Fitting an antibody to a KTSC domain

The binder covers a patch of helices and neighboring loops on a KTSC domain-containing protein from Gammaproteobacteria, a surface that mixes charged, polar and nonpolar side chains. The structures here are models, so every effect on binding is a prediction rather than a measurement.

The target: MTKYRNLNGNSSVAGYEITPYHIDIVFNDNSLYRYDYGVTGQSHVETMKSLALRGWGLCSYIQRFVKKKYAAKSKYLSI

The starting antibody Fv: VH: EVQLVESGGGLVQPGGSLRLSCAASGFTFSTYIMHWVRQAPGKGLEWVAEFFLLIDLAYYADSVKGRFTISADTSKNTAYLQMNSLRAEDTAVYYCAREHPDPGTGFLTLFVDYWGQGTLVTVSS VL: DIQMTQSPSSLSASVGDRVTITCRASQSILYYLAWYQQKPGKAPKLLIYSTSILYSGVPSRFSGSRSGTDFTLTISSLQPEDFATYYCQQLLSGPFTFGQGTKVEIK

Computed backbone of the complex, before any changes:
Amino acid sequence: MTKYRNLNGNSSVAGYEITPYHIDIVFNDNSLYRYDYGVTGQSHVETMKSLALRGWGLCSYIQRFVKKKYAAKSKYLSI
Amino acid sequence: EVQLVESGGGLVQPGGSLRLSCAASGFTFSTYIMHWVRQAPGKGLEWVAEFFLLIDLAYYADSVKGRFTISADTSKNTAYLQMNSLRAEDTAVYYCAREHPDPGTGFLTLFVDYWGQGTLVTVSS
Amino acid sequence: DIQMTQSPSSLSASVGDRVTITCRASQSILYYLAWYQQKPGKAPKLLIYSTSILYSGVPSRFSGSRSGTDFTLTISSLQPEDFATYYCQQLLSGPFTFGQGTKVEIK
């Protein structure tokens, strides 16, 4: 899991993992969400990958466009 | 045809203010991450800010943070750079530029493909 | 912040020469590196993105490569229209810094 840079300083996103067809997001409360091409949509997933890498705007995007469009929700069990 | 046109440059005294415009045509401005880049006369390129209007957020270089503010009028497909507390070192040609791919195209390849022609800002007593 | 150190700052070359320009990143930027060409009084023009991919319409004499944090722009056979200033830019994360530029002049 890659640490989210949080360049604006106010995001609840802690980390992410990018694969070709989905992005997994870990929030500060240790919740884990999967956003994939099938449920979330390719356009949204690719936008989220871009924002994750640049380190700002990801949480705002999730809340505005994909808040309920996750493919899976679970608890992140850190290694 | 993709086109970006900057305007609003001119001569201003130190401590003054100026508002630049970036008018876009041939694409929907708000779906792209956009950049402001400047170039002092005879100098290299300096990144100033990026912004993504779809989420109404911007991120600024430290040299301009707190003095420059980005806004937009999506109905006019136009972004604005409000420049306050101007200094001699802000003298530059200011470009707006589009980052590609747009965030929805499915390819994670980041690059700036279209630039405006620039607008000159001169900060001088 | 990620610093981009570009070398040389200028060079002189003849038409037909092989020209090599380098950029070094102060930390890993993976493949997120673009090259631009700028002629006097004009806006920059994208040449190469993602280290080595030619932008549409760019001649095949331009190529890009990477070794770790060192990136190279190569012009295999310099043409008269290639005399310009060249910039690299990292696009991994903000601030998206540029190299200081390399001016390619006619010998």

Numbering runs sequentially along each chain. Binder residues are marked heavy or light, and all others belong to the target. Each variant is compared with the parent, the best design up to that point.

1. What does heavy Leu54Lys + heavy Glu99Gly do? The leucine rests against Phe65, and the glutamate forms a salt bridge with Arg54. Predicted binding is sharply reduced, and the model finds no reliable pose. Charging a nonpolar contact and removing an ion pair could each be costly.

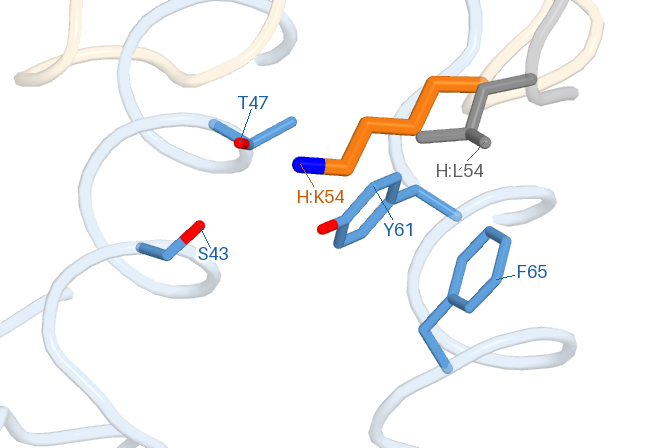
Heavy Leu54Lys overlaid on the parent's pose near Tyr61 and Phe65, with the old side chain gray, the new one orange and target residues blue. The close-ups each come from a single predicted structure, whose polar contacts are dashed; the text counts only contacts that most of the models share.

2. How does heavy Ile33Tyr + heavy Ala58Val fare? The isoleucine lies against Arg54, while the alanine only grazes Asn8 and Trp56. The pair is predicted to impair binding severely, leaving the pose uncertain. Both replacements add bulk, so crowding is plausible.

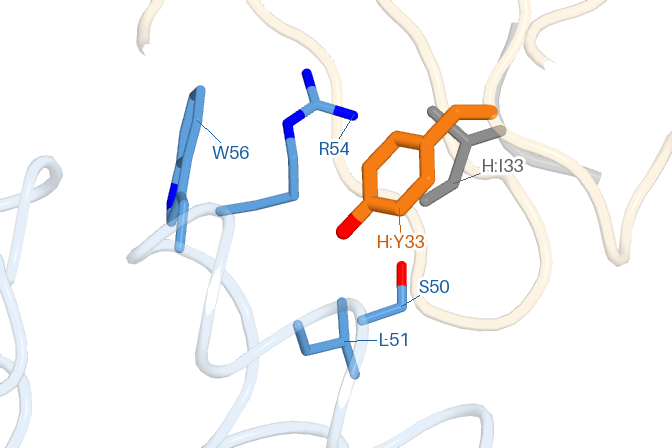
Heavy Ile33Tyr with Ser50, Leu51, Arg54 and Trp56.

3. What about heavy Glu50Arg + heavy Pro103Asn? The glutamate pairs with Arg54 and both touches and hydrogen-bonds to Trp56. The proline meets Thr47 through packing and a backbone hydrogen bond. Predicted binding is greatly reduced, with no dependable pose. Repulsion between the new arginine and Arg54 is a likely cause, though the proline changes too.

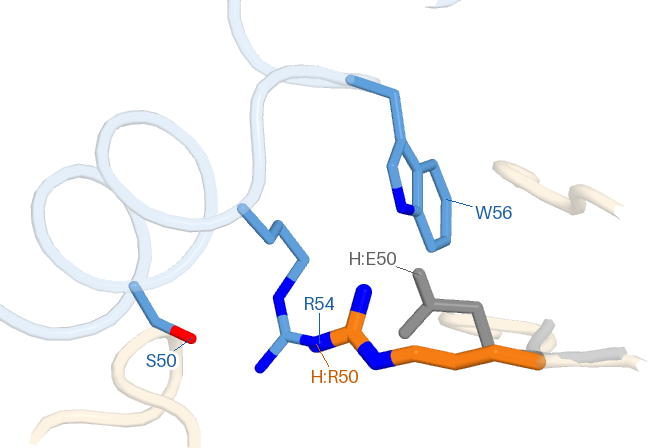
Heavy Glu50Arg overlaid on the parent's pose, with Ser50, Arg54 and Trp56.

4. What happens with heavy Leu57Glu + heavy Pro103Ala? The leucine leans on Trp56, and the proline on Thr47. Predicted binding is improved, and this variant becomes the parent. The glutamate keeps the Trp56 contact and hydrogen-bonds to Ser60 and the Gly57 backbone, while the backbone of heavy Ala58 bonds to Asn8. These gains may outweigh the alanine's loss of Thr47 and the approach of heavy Asp102 to the like-charged Glu46.

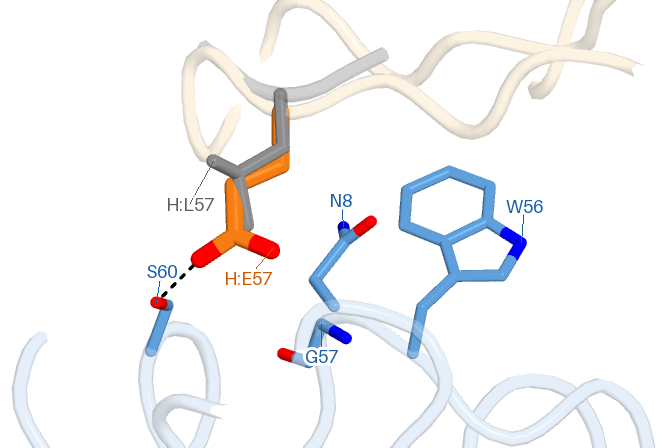
Heavy Leu57Glu with Asn8, Trp56, Gly57 and Ser60.

5. What comes of heavy Ile55Tyr + light Pro95Trp? The isoleucine nestles against Gly57, Ser60 and Tyr61, and the proline just brushes Arg5. Together they are predicted to impair binding badly, and no convincing pose emerges. Either ring may be too large, and losing the proline could also reshape light CDR3.

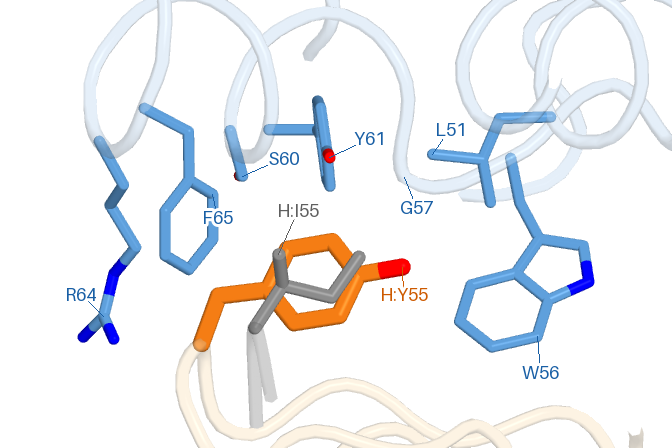
Heavy Ile55Tyr with Gly57, Ser60, Tyr61, Arg64 and Phe65.

6. Does heavy Pro101Lys matter? The proline has no lasting contact with the target. The replacement is predicted to improve binding and is carried forward. The lysine makes no lasting contact either, but heavy Asp102 no longer sits near Glu46, heavy Ile55 settles against Arg64, and heavy Glu57 trades its Gly57 hydrogen bond for one to Asn8. The benefit is probably indirect, through the shape or charge of heavy CDR3.

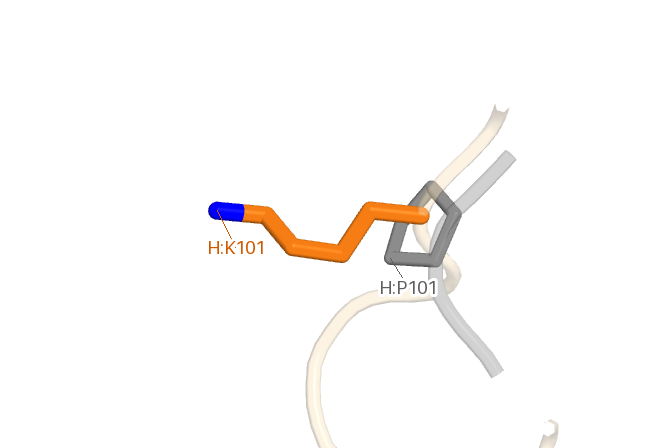
Heavy Pro101Lys, with no target residue close enough to draw.

7. Where does heavy Leu110His + light Gly94Ser lead? The leucine has no persistent target contact, and the glycine's backbone hydrogen-bonds to Arg5. Predicted binding is improved, making this the new parent. The histidine touches and hydrogen-bonds to Ser50 and Arg54. The serine keeps the Arg5 bond and adds bonds to Trp56 and the Arg54 backbone, while light Leu92 and light Ser93 reach Leu53. Both replacements seem to satisfy polar groups around Arg54, though their shares cannot be separated.

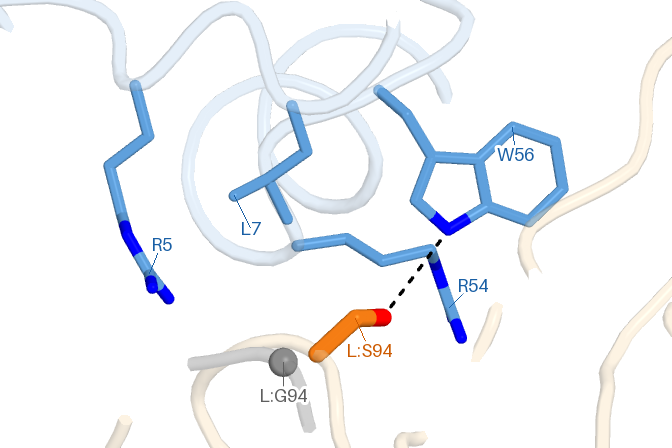
Light Gly94Ser with Arg5, Leu7, Arg54 and Trp56.

8. What does heavy Ile55Phe + light Tyr32Ile bring? Heavy Ile55 fits against Gly57, Ser60, Tyr61 and Arg64, bonding to the last through its backbone, and the tyrosine covers Leu53. Predicted binding is much reduced. The phenylalanine reaches Phe65 but loses Gly57 and the backbone bond, and light Ile32 lets go of Leu53. Heavy Phe52 also slips off Leu51, suggesting a disturbed fit.

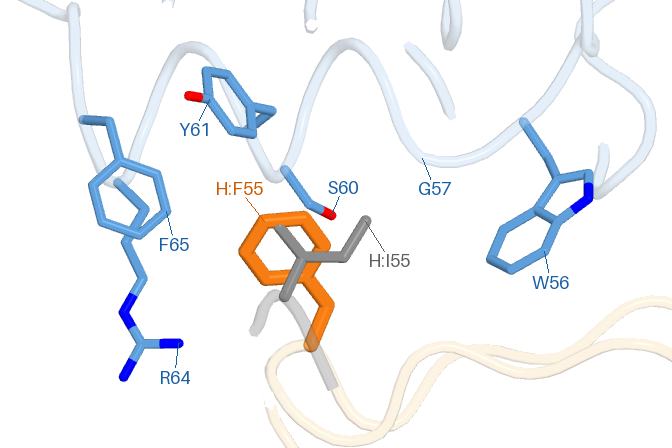
Heavy Ile55Phe with Gly57, Ser60, Tyr61, Arg64 and Phe65.

9. How about heavy Asp56Ser + heavy Glu99Asp? The aspartate skims Arg64, and the glutamate pairs with Arg54. This combination is predicted to impair binding. The salt bridge survives and the serine still skims Arg64, but hydrogen bonds from heavy Glu57 to Asn8 and heavy Thr105 to Ser43 disappear. The shorter acid may pull the loops out of position, or the lost charge near Arg64 may matter.

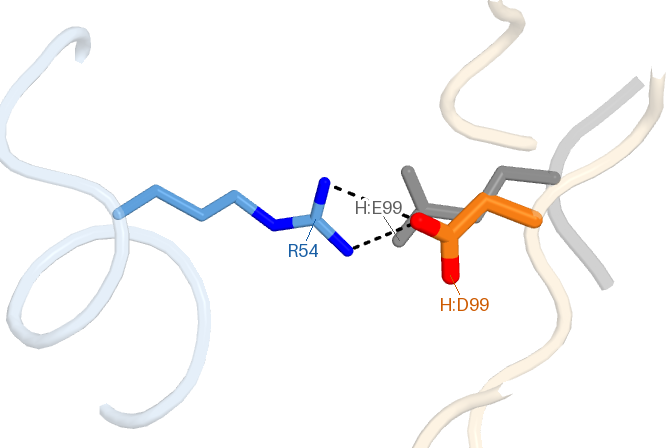
Heavy Glu99Asp with Arg54.

10. What is the effect of heavy Ala58Gly? The alanine hydrogen-bonds to Asn8 through its backbone. Predicted binding is essentially unchanged, and the parent stays. Glycine makes the same bond, so the methyl group appears dispensable.

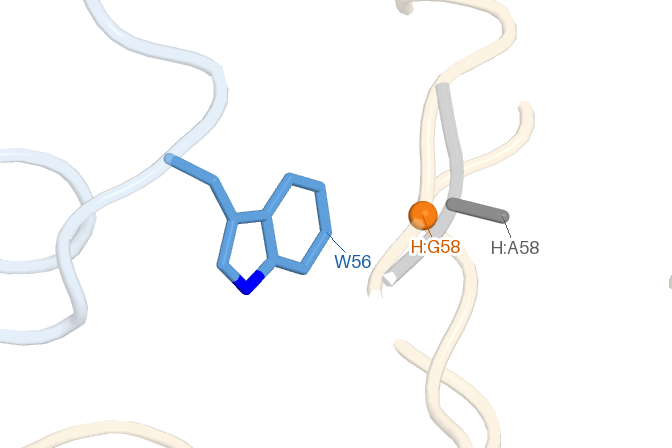
Heavy Ala58Gly with Trp56.

11. What follows from heavy Leu108Pro + light Ser94Phe? The leucine touches Ser50, and the serine hydrogen-bonds to Arg5, Arg54 and Trp56. Predicted binding is reduced. The proline adds contact with Thr47 and a backbone bond to Ser50. The phenylalanine meets Leu7 but gives up the Arg54 and Trp56 bonds, and heavy His110 loses its Arg54 bond too. The new packing probably cannot repay those polar losses.

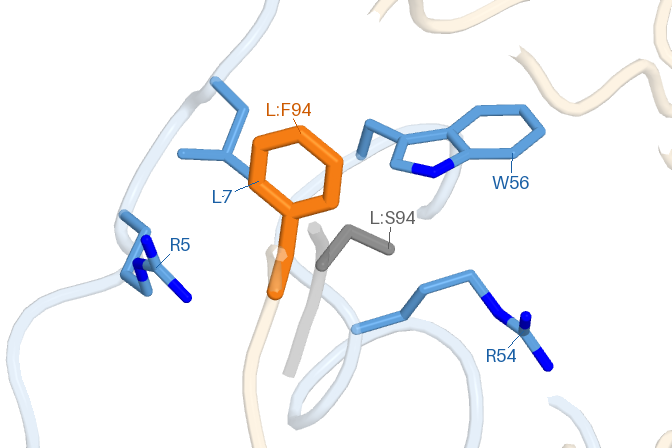
Light Ser94Phe with Arg5, Leu7, Arg54 and Trp56.

12. What does heavy Tyr59Arg change? The tyrosine lies across Leu7 and Trp56. The replacement is predicted to impair binding. Arginine keeps both neighbors and hydrogen-bonds to Asn8 and the Leu7 backbone, but heavy Ala58 loses its bond to Asn8. A flat ring may suit this nonpolar spot better than a flexible, charged chain.

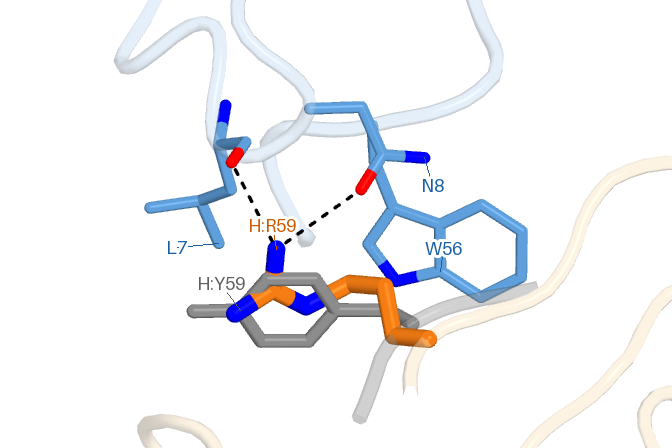
Heavy Tyr59Arg with Leu7, Asn8 and Trp56.

13. How does heavy Phe52Trp + heavy Ile55Asp turn out? The phenylalanine sits against Leu51 and Trp56, and the isoleucine spans Gly57, Ser60, Tyr61 and Arg64. Predicted binding is drastically reduced, and the model cannot place the antibody with confidence. An oversized ring, a partly buried charge or both could be responsible.

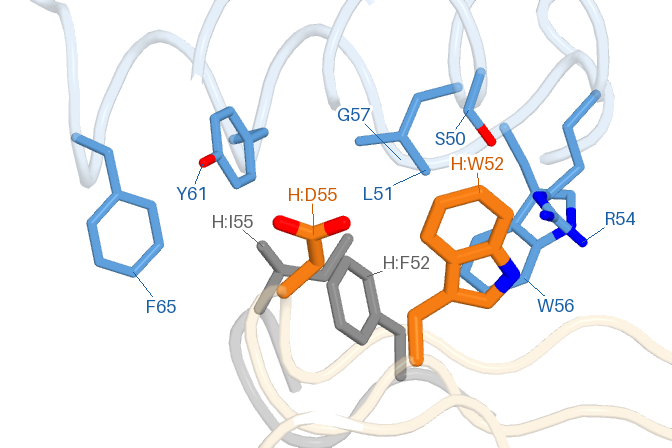
Heavy Phe52Trp + heavy Ile55Asp overlaid on the parent's pose, with Leu51, Trp56, Gly57 and Tyr61.

14. And heavy Phe52Glu alone? The ring being replaced contacts Leu51 and Trp56. This change is predicted to impair binding strongly. Glutamate hardly reaches either residue, and heavy His110 loses its bond to Arg54. An acid is evidently a poor substitute for a ring on this hydrophobic patch.

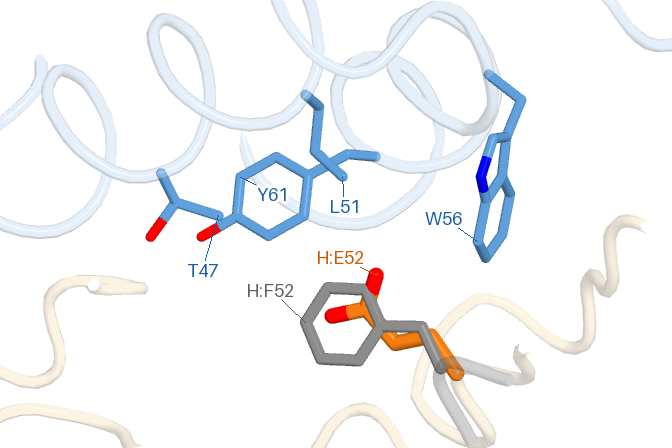
Heavy Phe52Glu with Thr47, Leu51, Trp56 and Tyr61.

15. What results from heavy Phe107Leu + light Ser93Ala? The phenylalanine rests on Gln42 and Glu46, while the serine hydrogen-bonds to Arg5 and the backbones of Leu53 and Arg54. Predicted binding is about level, so the parent is retained. Leucine keeps only Glu46, and alanine drops the hydrogen bonds. Those contacts may be worth little, or a new backbone bond from heavy Leu108 to Ser50 may compensate.

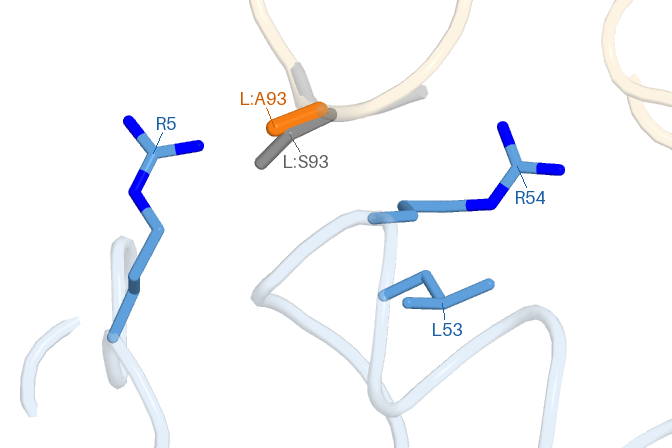
Light Ser93Ala with Arg5, Leu53 and Arg54.

16. What happens with heavy Glu99Trp? The glutamate makes a salt bridge to Arg54. Predicted binding is reduced. Tryptophan lies against the arginine but cannot balance its charge, and heavy His110 loses hydrogen bonds to Ser50 and Arg54. Both effects probably contribute.

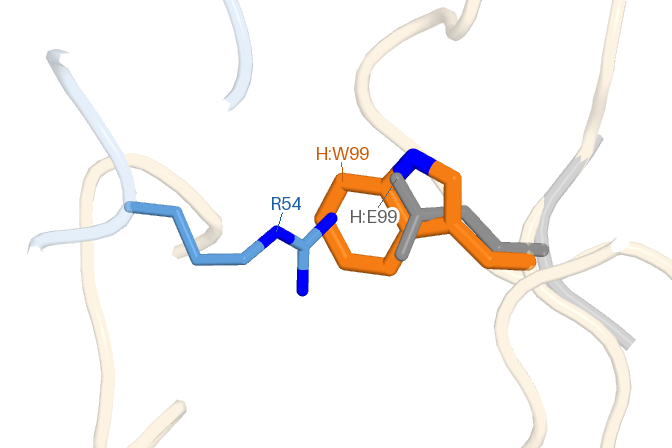
Heavy Glu99Trp with Arg54.

17. How does heavy Phe52Tyr + light Phe96Trp compare? The heavy-chain ring touches Leu51 and Trp56, and the light-chain ring flanks Arg54. Predicted binding holds roughly steady, and the parent stands. Both new rings keep the same partners, which likely explains the tolerance, although heavy His110 loses its Arg54 bond.

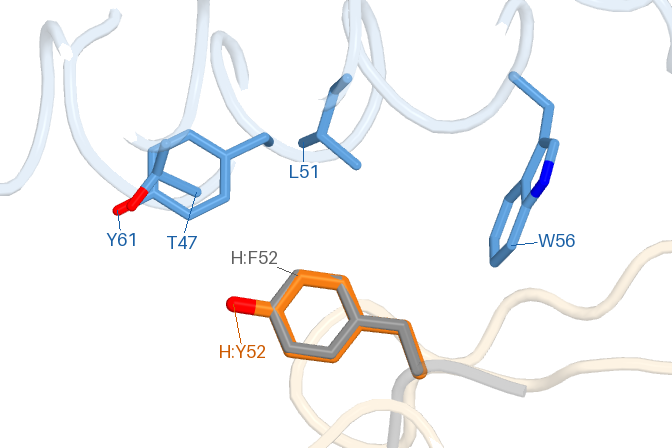
Heavy Phe52Tyr with Thr47, Leu51, Trp56 and Tyr61.

18. What does light Ser93Glu do? The serine hydrogen-bonds to Arg5 and the Leu53 and Arg54 backbones. Predicted binding is practically unchanged, and the replacement is not kept. Glutamate exchanges those bonds for packing and a salt bridge with Arg5. Since alanine is also tolerated here, this side chain seems to matter little.

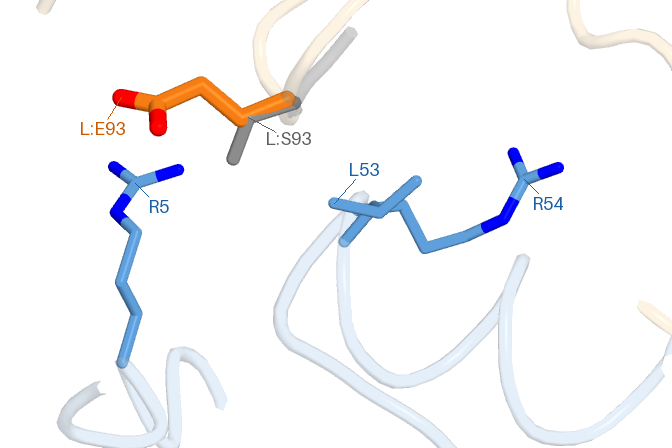
Light Ser93Glu with Arg5, Leu53 and Arg54.

The best design overall is variant 7, carrying heavy Leu57Glu + heavy Pro101Lys + heavy Pro103Ala + heavy Leu110His + light Gly94Ser. Its interface is modeled with confidence, and its predicted binding is greatly improved over the start.

Its sequence: VH: EVQLVESGGGLVQPGGSLRLSCAASGFTFSTYIMHWVRQAPGKGLEWVAEFFLLIDEAYYADSVKGRFTISADTSKNTAYLQMNSLRAEDTAVYYCAREHKDAGTGFLTHFVDYWGQGTLVTVSS VL: DIQMTQSPSSLSASVGDRVTITCRASQSILYYLAWYQQKPGKAPKLLIYSTSILYSGVPSRFSGSRSGTDFTLTISSLQPEDFATYYCQQLLSSPFTFGQGTKVEIK

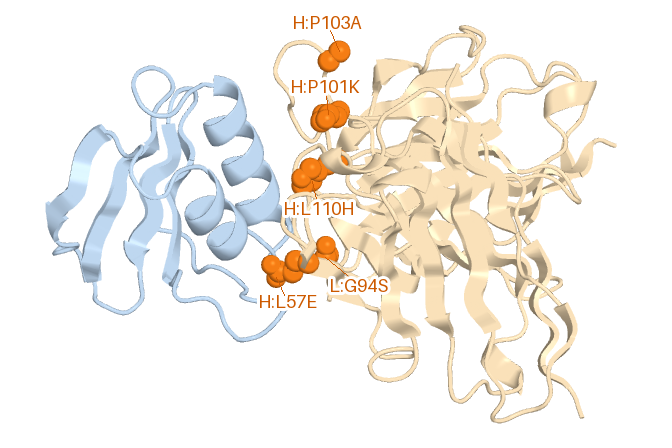
The whole final complex, with the target pale blue, the binder pale orange and side chains that differ from the start as orange spheres.

What does this target want? The predictions favor an interface built around Arg54 and Trp56. Arg54 is paired with glutamates at heavy 50 and 99 and flanked by heavy Ile33 and an aromatic ring at light 96. Phenylalanine or tyrosine at heavy 52 covers Leu51 and Trp56, and tyrosine at heavy 59 covers Leu7 and Trp56. Hydrogen-bonding side chains surround this core: glutamate at heavy 57, histidine at heavy 110 and serine at light 94, each introduced alongside another replacement. Away from the contacts, lysine is favored over proline at heavy 101, while light 93 is permissive.

The clearest things to avoid are an acid at heavy 52, arginine at heavy 59 and tryptophan in place of heavy Glu99. Isoleucine also looks safest at heavy 55, where aromatic and acidic replacements all accompany large predicted losses, though none is tested alone.